Student: The target is an acylphosphatase from Gordonia sp., with this sequence: MSATQQRLTAWVHGHVQGVGFRWWTRSRALELGLVGYAANQADGRVLVVAEGPRADLDQLVDWLRNGNTPGQVTLVVDDFSVARRDLQGFHER

The binder is a nanobody, which starts as: QVQLQESGGGLVQAGGSLRLSCAASGSGLRINYADWDRQAPGKQRELVATISSSGETDYADSVKGRFTISRDNAKNTVYLQMNSLKPEDTAVYYCNALLRRGGEVLGNYWGQGTQVTVSS

Predicted complex (target, then binder):
């Protein structure tokens, strides 16, 4: 099945909490037309979940790794899977 | 309010045909991508057919050659033409659509489902 939507799950490591990172991630995702969320994790990471066309998800991952993000990103661990197709908007969590 | 509404389900004998419809309602909406899924009692929901914004289609192996997904953008409606129906096709059929308004992606919406029952 050549699905038109995919799901990105990205774990963002670094100094990424309390620095506006989730807000700017939301802003970038909305510019790309993606739905999902960015969520602070208890261990200091930010979890980014996004769904949309693969090309747009690739741009988001590139921005998380190499873009002008707030704070300091040290590592992004990303995974792509079949979209669950149950997300609306893009939210900070 | 944004809603998806399925229709066209019912009881049909094996070998028969049904046409399902899924209409998006709300001002200024456009269907980007749409899917039909189905769920039989006691089974996991499965993706049956998908159609992209450009009209590209794909199908689960179990329905290829028998089912056709199509769309009418003027009516904001997606269809599933189901031919050569088998008892194994008995399920609740759900549509899902990624909706946009004025270039803004709103997200995925599911309909309530429509029952298809195929008798032997």
């Amino acid at each position: 099945m050549s699905a038109t939507q995919q799901r990105l799950t990205a774990w963002v490591h670094g100094h990424v909490q309390g620095v506006g990172f989730r807000w700017w991630t939301r802003s970038r995702a909305l510019e790309l037309g993606l739905v999902g969320y960015a969520a602070n994790q208890a261990d200091g990471r930010v979890l980014v979940v996004a769904e949309g066309p693969r090309a747009d998800l690739d741009q988001l991952v590139d921005w998380l790794r190499n873009g002008n993000t707030p704070g300091q990103v040290t590592l992004v661990v990303d995974d792509f899977s079949v979209a669950r197709r149950d997300l609306q908007g893009f939210h900070e969590r | 309010q944004v809603q998806l509404q399925e229709s066209g389900g019912g009881l049909v004998q094996a070998g028969g045909s049904l046409r399902l419809s899924c209409a998006a309602s709300g001002s200024g909406l456009r269907i980007n991508y749409a899917d039909w899924d189905r769920q039989a009692p006691g089974k996991q929901r499965e993706l049956v057919a998908t159609i992209s914004s450009s009209g590209e289609t794909d199908y689960a192996d179990s329905v290829k050659g028998r089912f056709t997904i199509s769309r009418d953008n003027a009516k904001n409606t997606v269809y599933l033409q189901m031919n050569s129906l088998k008892p194994e096709d008995t399920a609740v059929y759900y549509c899902n659509a990624l909706l946009r308004r004025g270039g803004e992606v709103l997200g995925n919406y599911w309909g309530q489902g429509t029952q298809v029952t195929v008798s032997s």

How does it sit on the target?

Tutor: The structures are modelled, and every effect on binding is predicted from them, not measured. Numbering runs sequentially along each chain, without an antibody scheme.

The interface centres on R85, in a target loop. Binder D35 in CDR1 and D37 in the framework form salt bridges with it, while binder N96 and W110 lie against it and hydrogen-bond to its backbone. CDR3 follows the same loop: binder L106 and N108 pair backbone to backbone with target G89 and L87, respectively, and binder Y109 rests on target Q88. Elsewhere, binder V105 meets target G33, binder Y33 meets target T4, and binder L47 and D58 touch target M1.

Student: Taking that as the parent sequence, would the substitution Y109G make this binder worse at binding the target or better?

Tutor: Far worse, by prediction. Glycine removes the CDR3 ring that lies against target Q88, and the design has no reliable placement. Lost surface and a more flexible backbone could both contribute.

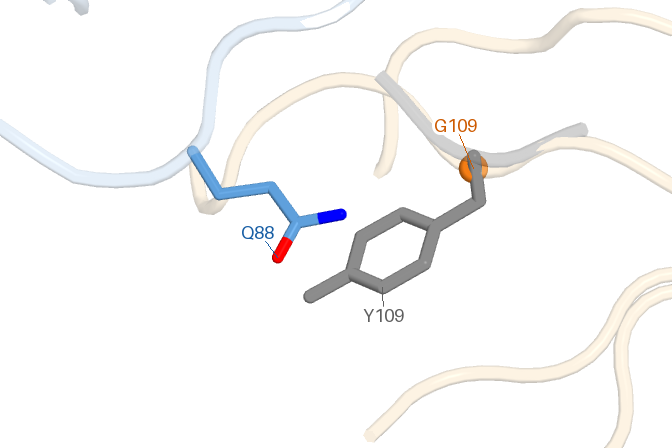
Y109G beside target Q88, with the old side chain in gray, the new residue in orange and the target in blue. In every panel, a dashed line is a polar contact in that particular model; some don't hold up in repeat predictions, and the text doesn't count them.

Student: Could N96K give the binder a tighter hold on the target?

Tutor: No, a much looser hold is expected. This CDR3 asparagine touches target R85 and bonds to its backbone; with lysine, no convincing complex emerges. A long, positive side chain probably fits poorly beside an arginine.

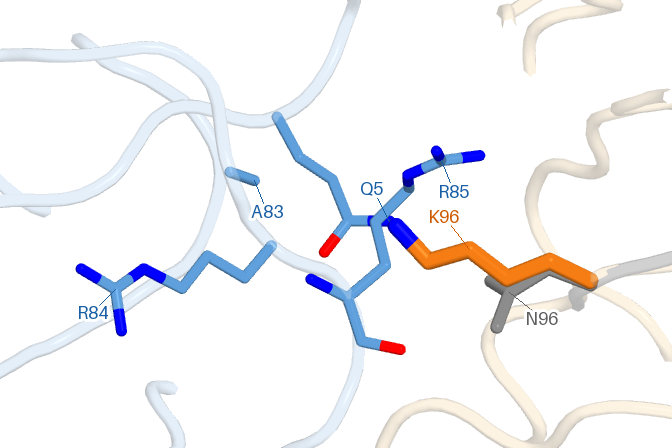
N96K overlaid on the parent pose, near target Q5, R84 and R85.

Student: Is the N108Q design going to bind the target worse?

Tutor: Yes, far worse in the model. In CDR3, N108 leans on target R85 and makes backbone hydrogen bonds with target L87 and Q88. Glutamine keeps the amide, yet the pose becomes uncertain, suggesting that even one extra methylene disturbs the fit.

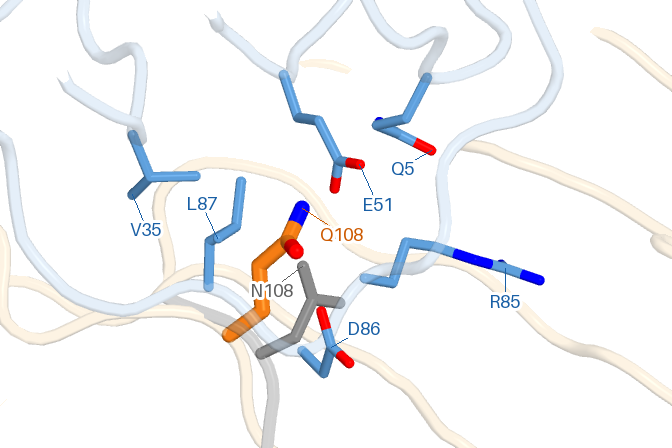
N108Q among target Q5, R85 and L87.

Student: If the Y109E design were made, would it lose grip on the target?

Tutor: Yes, its predicted grip would loosen sharply, with no dependable pose. Glutamate, like glycine, fails to replace the tyrosine against target Q88, so the broad ring may be what matters there.

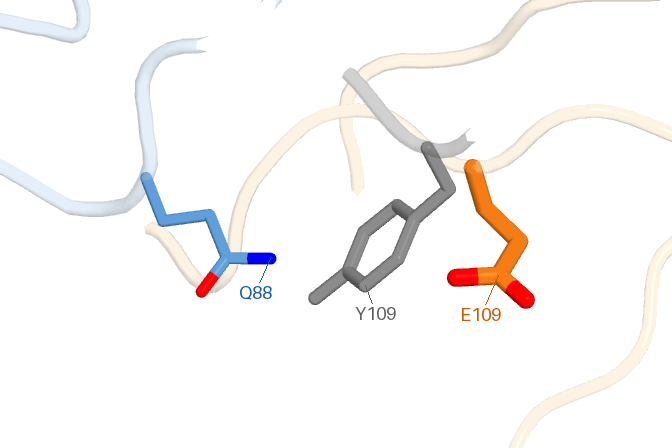
Y109E next to target Q88.

Student: Hypothetically, would L98Y make binding worse or better?

Tutor: Better, the prediction says. This CDR3 leucine only grazes target Q5, whereas tyrosine reaches V35 on a target strand and hydrogen-bonds to the backbone of target G33. The ring seems to fill space that leucine leaves open. Binder L47 also gains contact with target A3 and binder N108 bonds to target Q5, though binder N96 loses its packing against target R85. This design becomes the parent sequence.

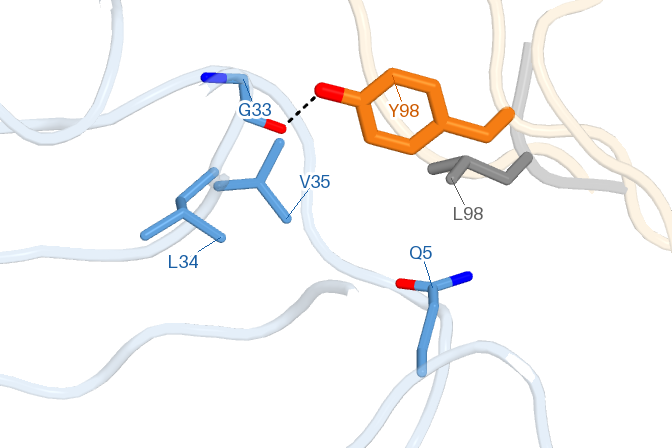
L98Y with target Q5, G33 and V35.

Student: Could Y59W/N96M tighten the hold?

Tutor: No, the computed hold is far looser. In the parent sequence, Y59 in CDR2 just brushes target M1, and binder N96 bonds to the backbone of target R85. The new design cannot be placed with confidence. Methionine's side chain cannot make that bond, a plausible cause, but the two substitutions are not separated.

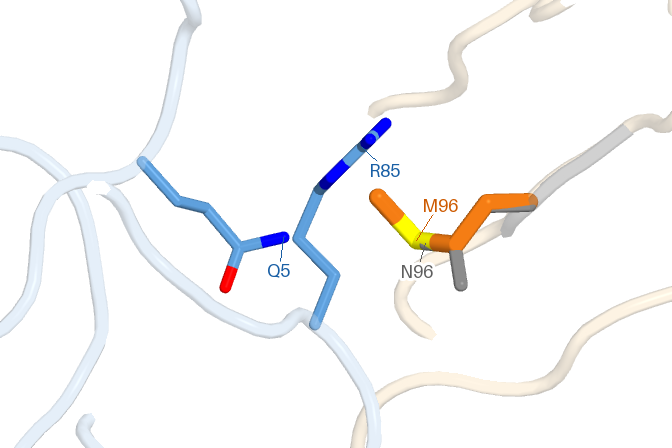
N96M overlaid on the parent pose, beside target Q5 and R85.

Student: Is D58N going to bind worse?

Tutor: Yes, it is predicted to be much worse. D58 in CDR2 touches target M1 and, in this parent sequence, bonds to the backbone of target S2. Asparagine is nearly the same shape but yields no settled pose, which points to a role for the carboxylate.

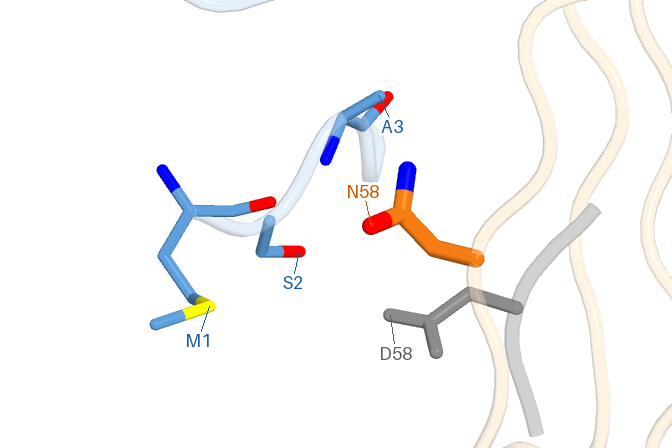
D58N near target M1, S2 and A3.

Student: If Y98K/Y109H were made, would it lose grip?

Tutor: Yes, the modelled grip would loosen greatly. Both CDR3 tyrosines go, one from target G33 and V35, the other from target Q88, and no trustworthy arrangement remains. Lysine may suit the nonpolar valine poorly, and histidine offers a smaller ring, but neither can be blamed alone.

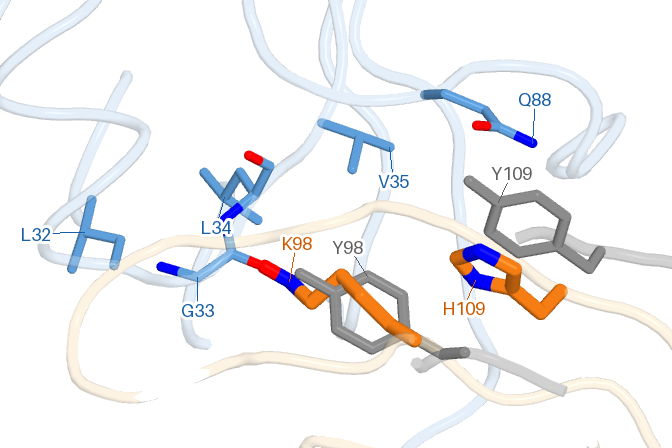
Y98K/Y109H with target G33, V35 and Q88.

Student: Would N32K/G55S make this binder worse or better?

Tutor: Better, by prediction. Neither original residue has a lasting target contact. The new lysine in CDR1 skims target L32 and G33, while the serine in CDR2 still makes no steady contact. So little change does not explain the gain or show which substitution supplies it. Both join the parent sequence.

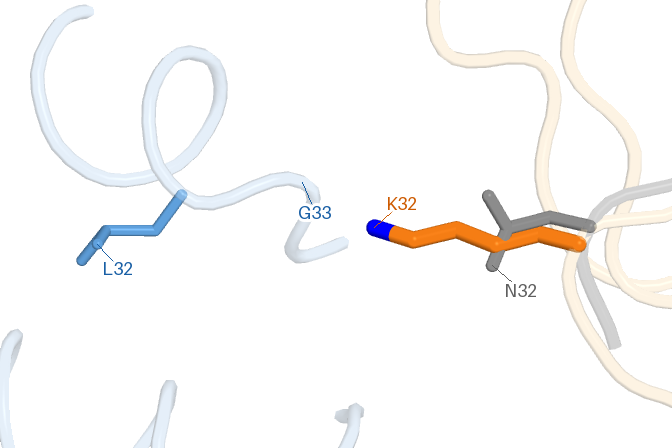
Binder N32K beside target L32 and G33.

Student: Could D58Y give a tighter hold?

Tutor: No, a far looser one is predicted. Tyrosine still touches target M1 but loses the bond to the backbone of target S2. Binder T50 also gives up its contacts with target M1 and T4, and binder V105 parts from target L30. Added bulk apparently cannot replace the aspartate's polar interaction.

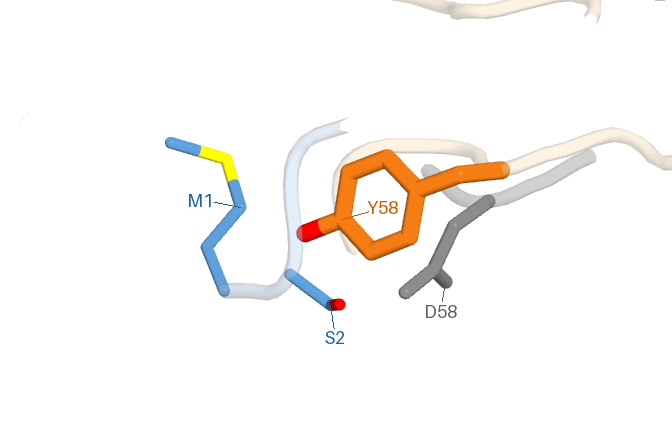
D58Y beside target M1 and S2.

Student: Is D58W going to bind worse than the parent sequence?

Tutor: Yes, far worse in the predictions. The aspartate's contacts with target M1 and S2 give way to an unresolved pose. Taken with asparagine and tyrosine, this suggests that the start of the target chain prefers a small, acidic partner.

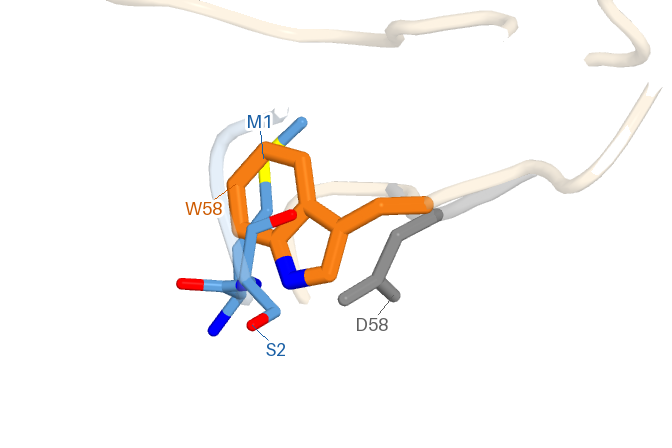
D58W overlaid on the parent pose, near target M1 and S2.

Student: Would an S52T/Y98L design lose grip?

Tutor: Yes, its expected grip is much weaker. At binder position 52 in CDR2, either residue scarcely reaches target T4. Returning to leucine trades the contacts with target G33 and V35 for a faint touch on target Q5. The bond from binder T50 to target T4 goes too, as does the contact of binder V105 with target L30. Given L98Y, the missing ring is the likelier cause, though threonine may contribute.

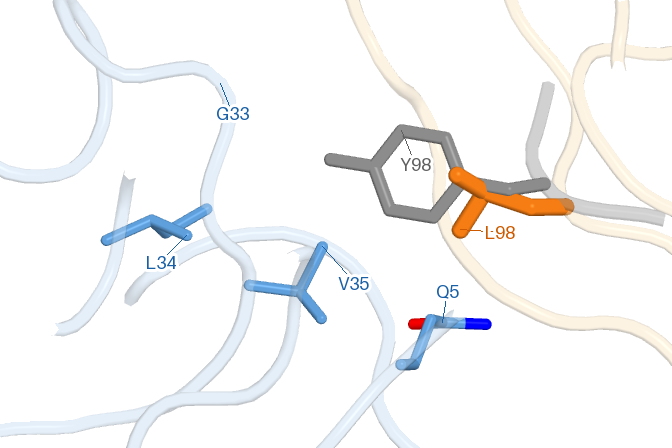
Y98L among target Q5, G33 and V35.

Student: Hypothetically, would D35P make binding worse or better?

Tutor: Far worse, as modelled. Proline removes a CDR1 salt bridge to target R85, and no clear binding mode survives. Losing the charge probably hurts, and proline may also distort the binder's backbone.

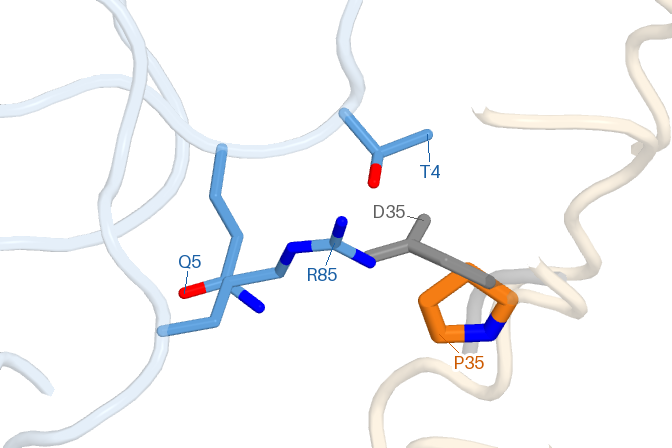
Binder D35P with target T4, Q5 and R85.

Student: Could V105Q/G107M give the binder a tighter hold?

Tutor: No, the predicted hold is looser. In CDR3, V105 rests against target L30 and G33, whereas glutamine meets target G89 and bonds to the backbone of target F90. Methionine settles against target Q88, where glycine makes only glancing contact. The binder shifts, gaining contacts through its T50 and D58 but losing others through its Y33 and L47. The exchange appears unfavorable, and either substitution could drive it.

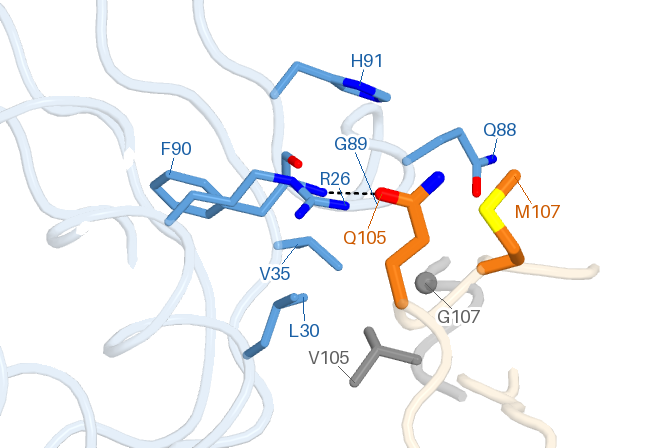
V105Q/G107M with target L30, Q88, G89 and F90.

Student: Is the N108R design going to bind worse?

Tutor: Yes, much worse binding is expected. The asparagine bonds to target Q5 while sitting along target R85, L87 and Q88. Arginine leaves the placement in doubt, perhaps because it is too long and brings positive charge close to target R85.

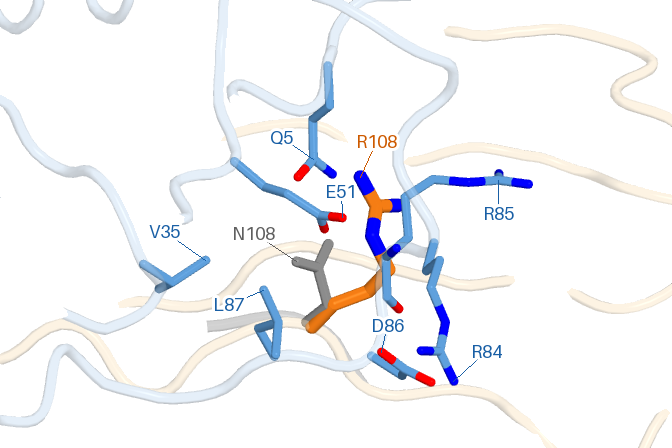
N108R overlaid on the parent pose, among target Q5, R85 and L87.

Student: If N108F were made, would it lose grip?

Tutor: Yes, its computed grip would loosen greatly. Phenylalanine preserves the backbone bonds to target L87 and Q88 and presses against target Q5, V35 and R85, but the hydrogen bond to target Q5 disappears. Binder N96 regains some packing, while binder L47, T50 and V105 each lose some. Along with glutamine and arginine, this implies that the site wants a side chain both short and polar.

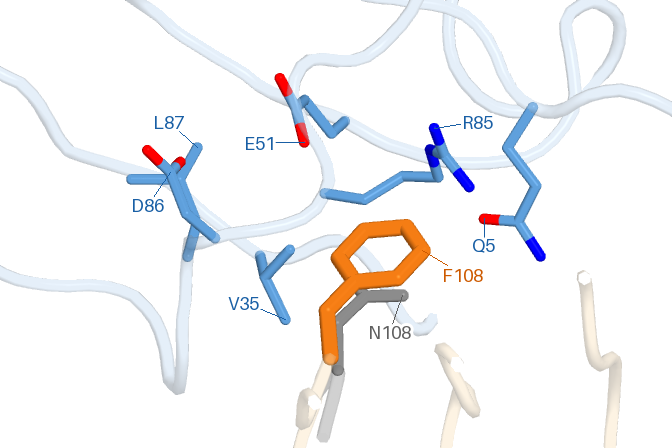
N108F among target Q5, V35, R85 and L87.

Student: Would Y98F make this binder worse or better?

Tutor: Far better, by prediction. Removing the hydroxyl sacrifices the bond to the backbone of target G33, but the ring stays on target V35, and binder N108 gains a hydrogen bond to the backbone of target L87. The ring is probably the useful part of tyrosine. Partly burying a hydroxyl can cost more in lost bonds to water than its new bond repays. This design becomes the parent sequence.

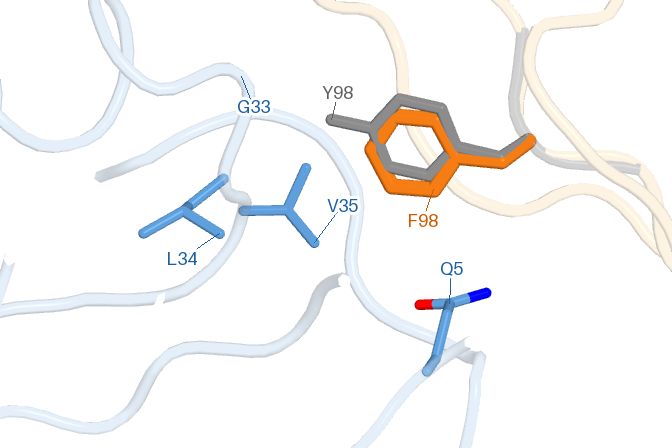
Y98F with target Q5, G33 and V35.

Student: Could N96Y tighten the hold?

Tutor: No, the modelled hold is far looser. Tyrosine lies against target R85 but loses the asparagine's bond to its backbone, and the binder moves. Binder Y33 leaves target T4 and Q5 for target G33, binder D35 bonds to target Q5, and binder L47 loses target M1. As with lysine and methionine, a larger side chain seems unable to replace the short amide.

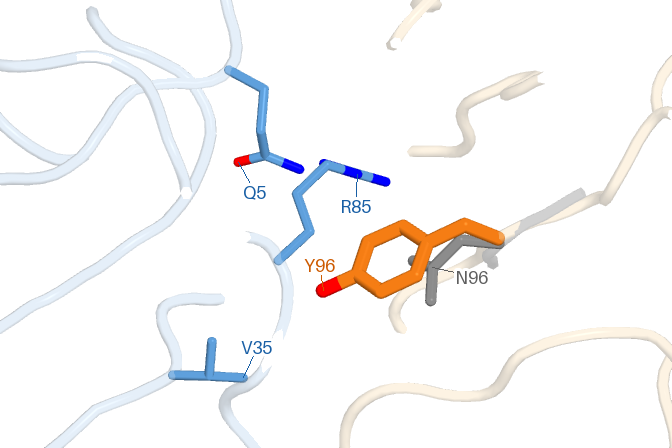
N96Y near target Q5, V35 and R85, with the parent binder overlaid on the new pose.

Student: Is the V105H design going to bind worse?

Tutor: No, it is predicted to bind about equally. Histidine keeps the valine's contact with target G33 but not with L30 in the target helix. Binder N96 gains packing against target R85 and binder W110 bonds to target D86, while binder N108 loses its added bond to target L87. These changes may roughly cancel, and the parent sequence keeps valine.

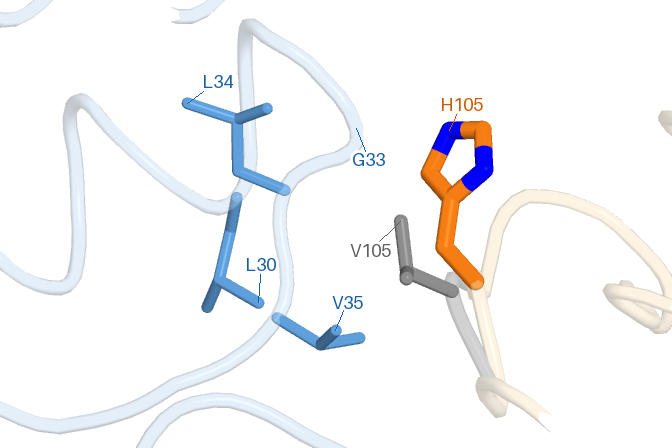
V105H beside target L30, G33 and V35.

Student: Which design comes out best overall?

Tutor: The one carrying N32K/G55S/L98F, which has a confidently modelled interface and is predicted to bind far better than the start. Its sequence is: QVQLQESGGGLVQAGGSLRLSCAASGSGLRIKYADWDRQAPGKQRELVATISSSSETDYADSVKGRFTISRDNAKNTVYLQMNSLKPEDTAVYYCNAFLRRGGEVLGNYWGQGTQVTVSS

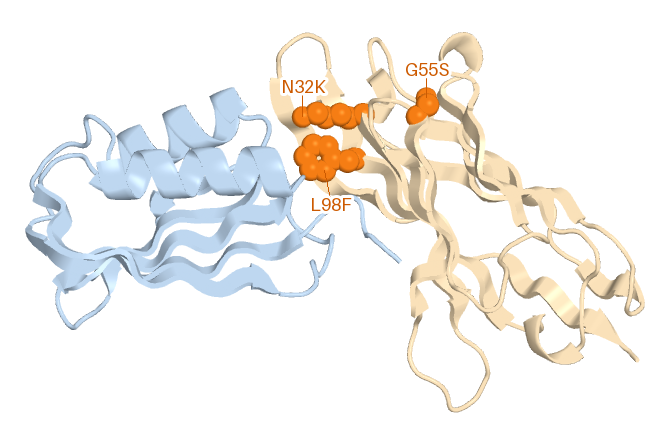
The final complex, with the target pale blue, the binder pale orange and the side chains that differ from the start as orange spheres.

Student: What does this target want from a binder?

Tutor: The predictions favor surrounding target R85, with acidic binder D35 and D37 for its charge and binder N96 and W110 for its backbone. They favor CDR3 pairing with the same loop through binder L106 and N108, a tyrosine at binder position 109 against target Q88, and an aspartate at binder position 58 beside target M1 and S2. The clearest gain comes from a nonpolar aromatic ring at binder position 98, facing target V35. Binder K32 and S55 help as a pair, for unclear reasons, and position 105 accepts valine or histidine.

The predictions disfavor enlarging the binder's asparagines at 96 and 108, replacing its aspartates at 35 and 58, or removing its rings at 98 and 109.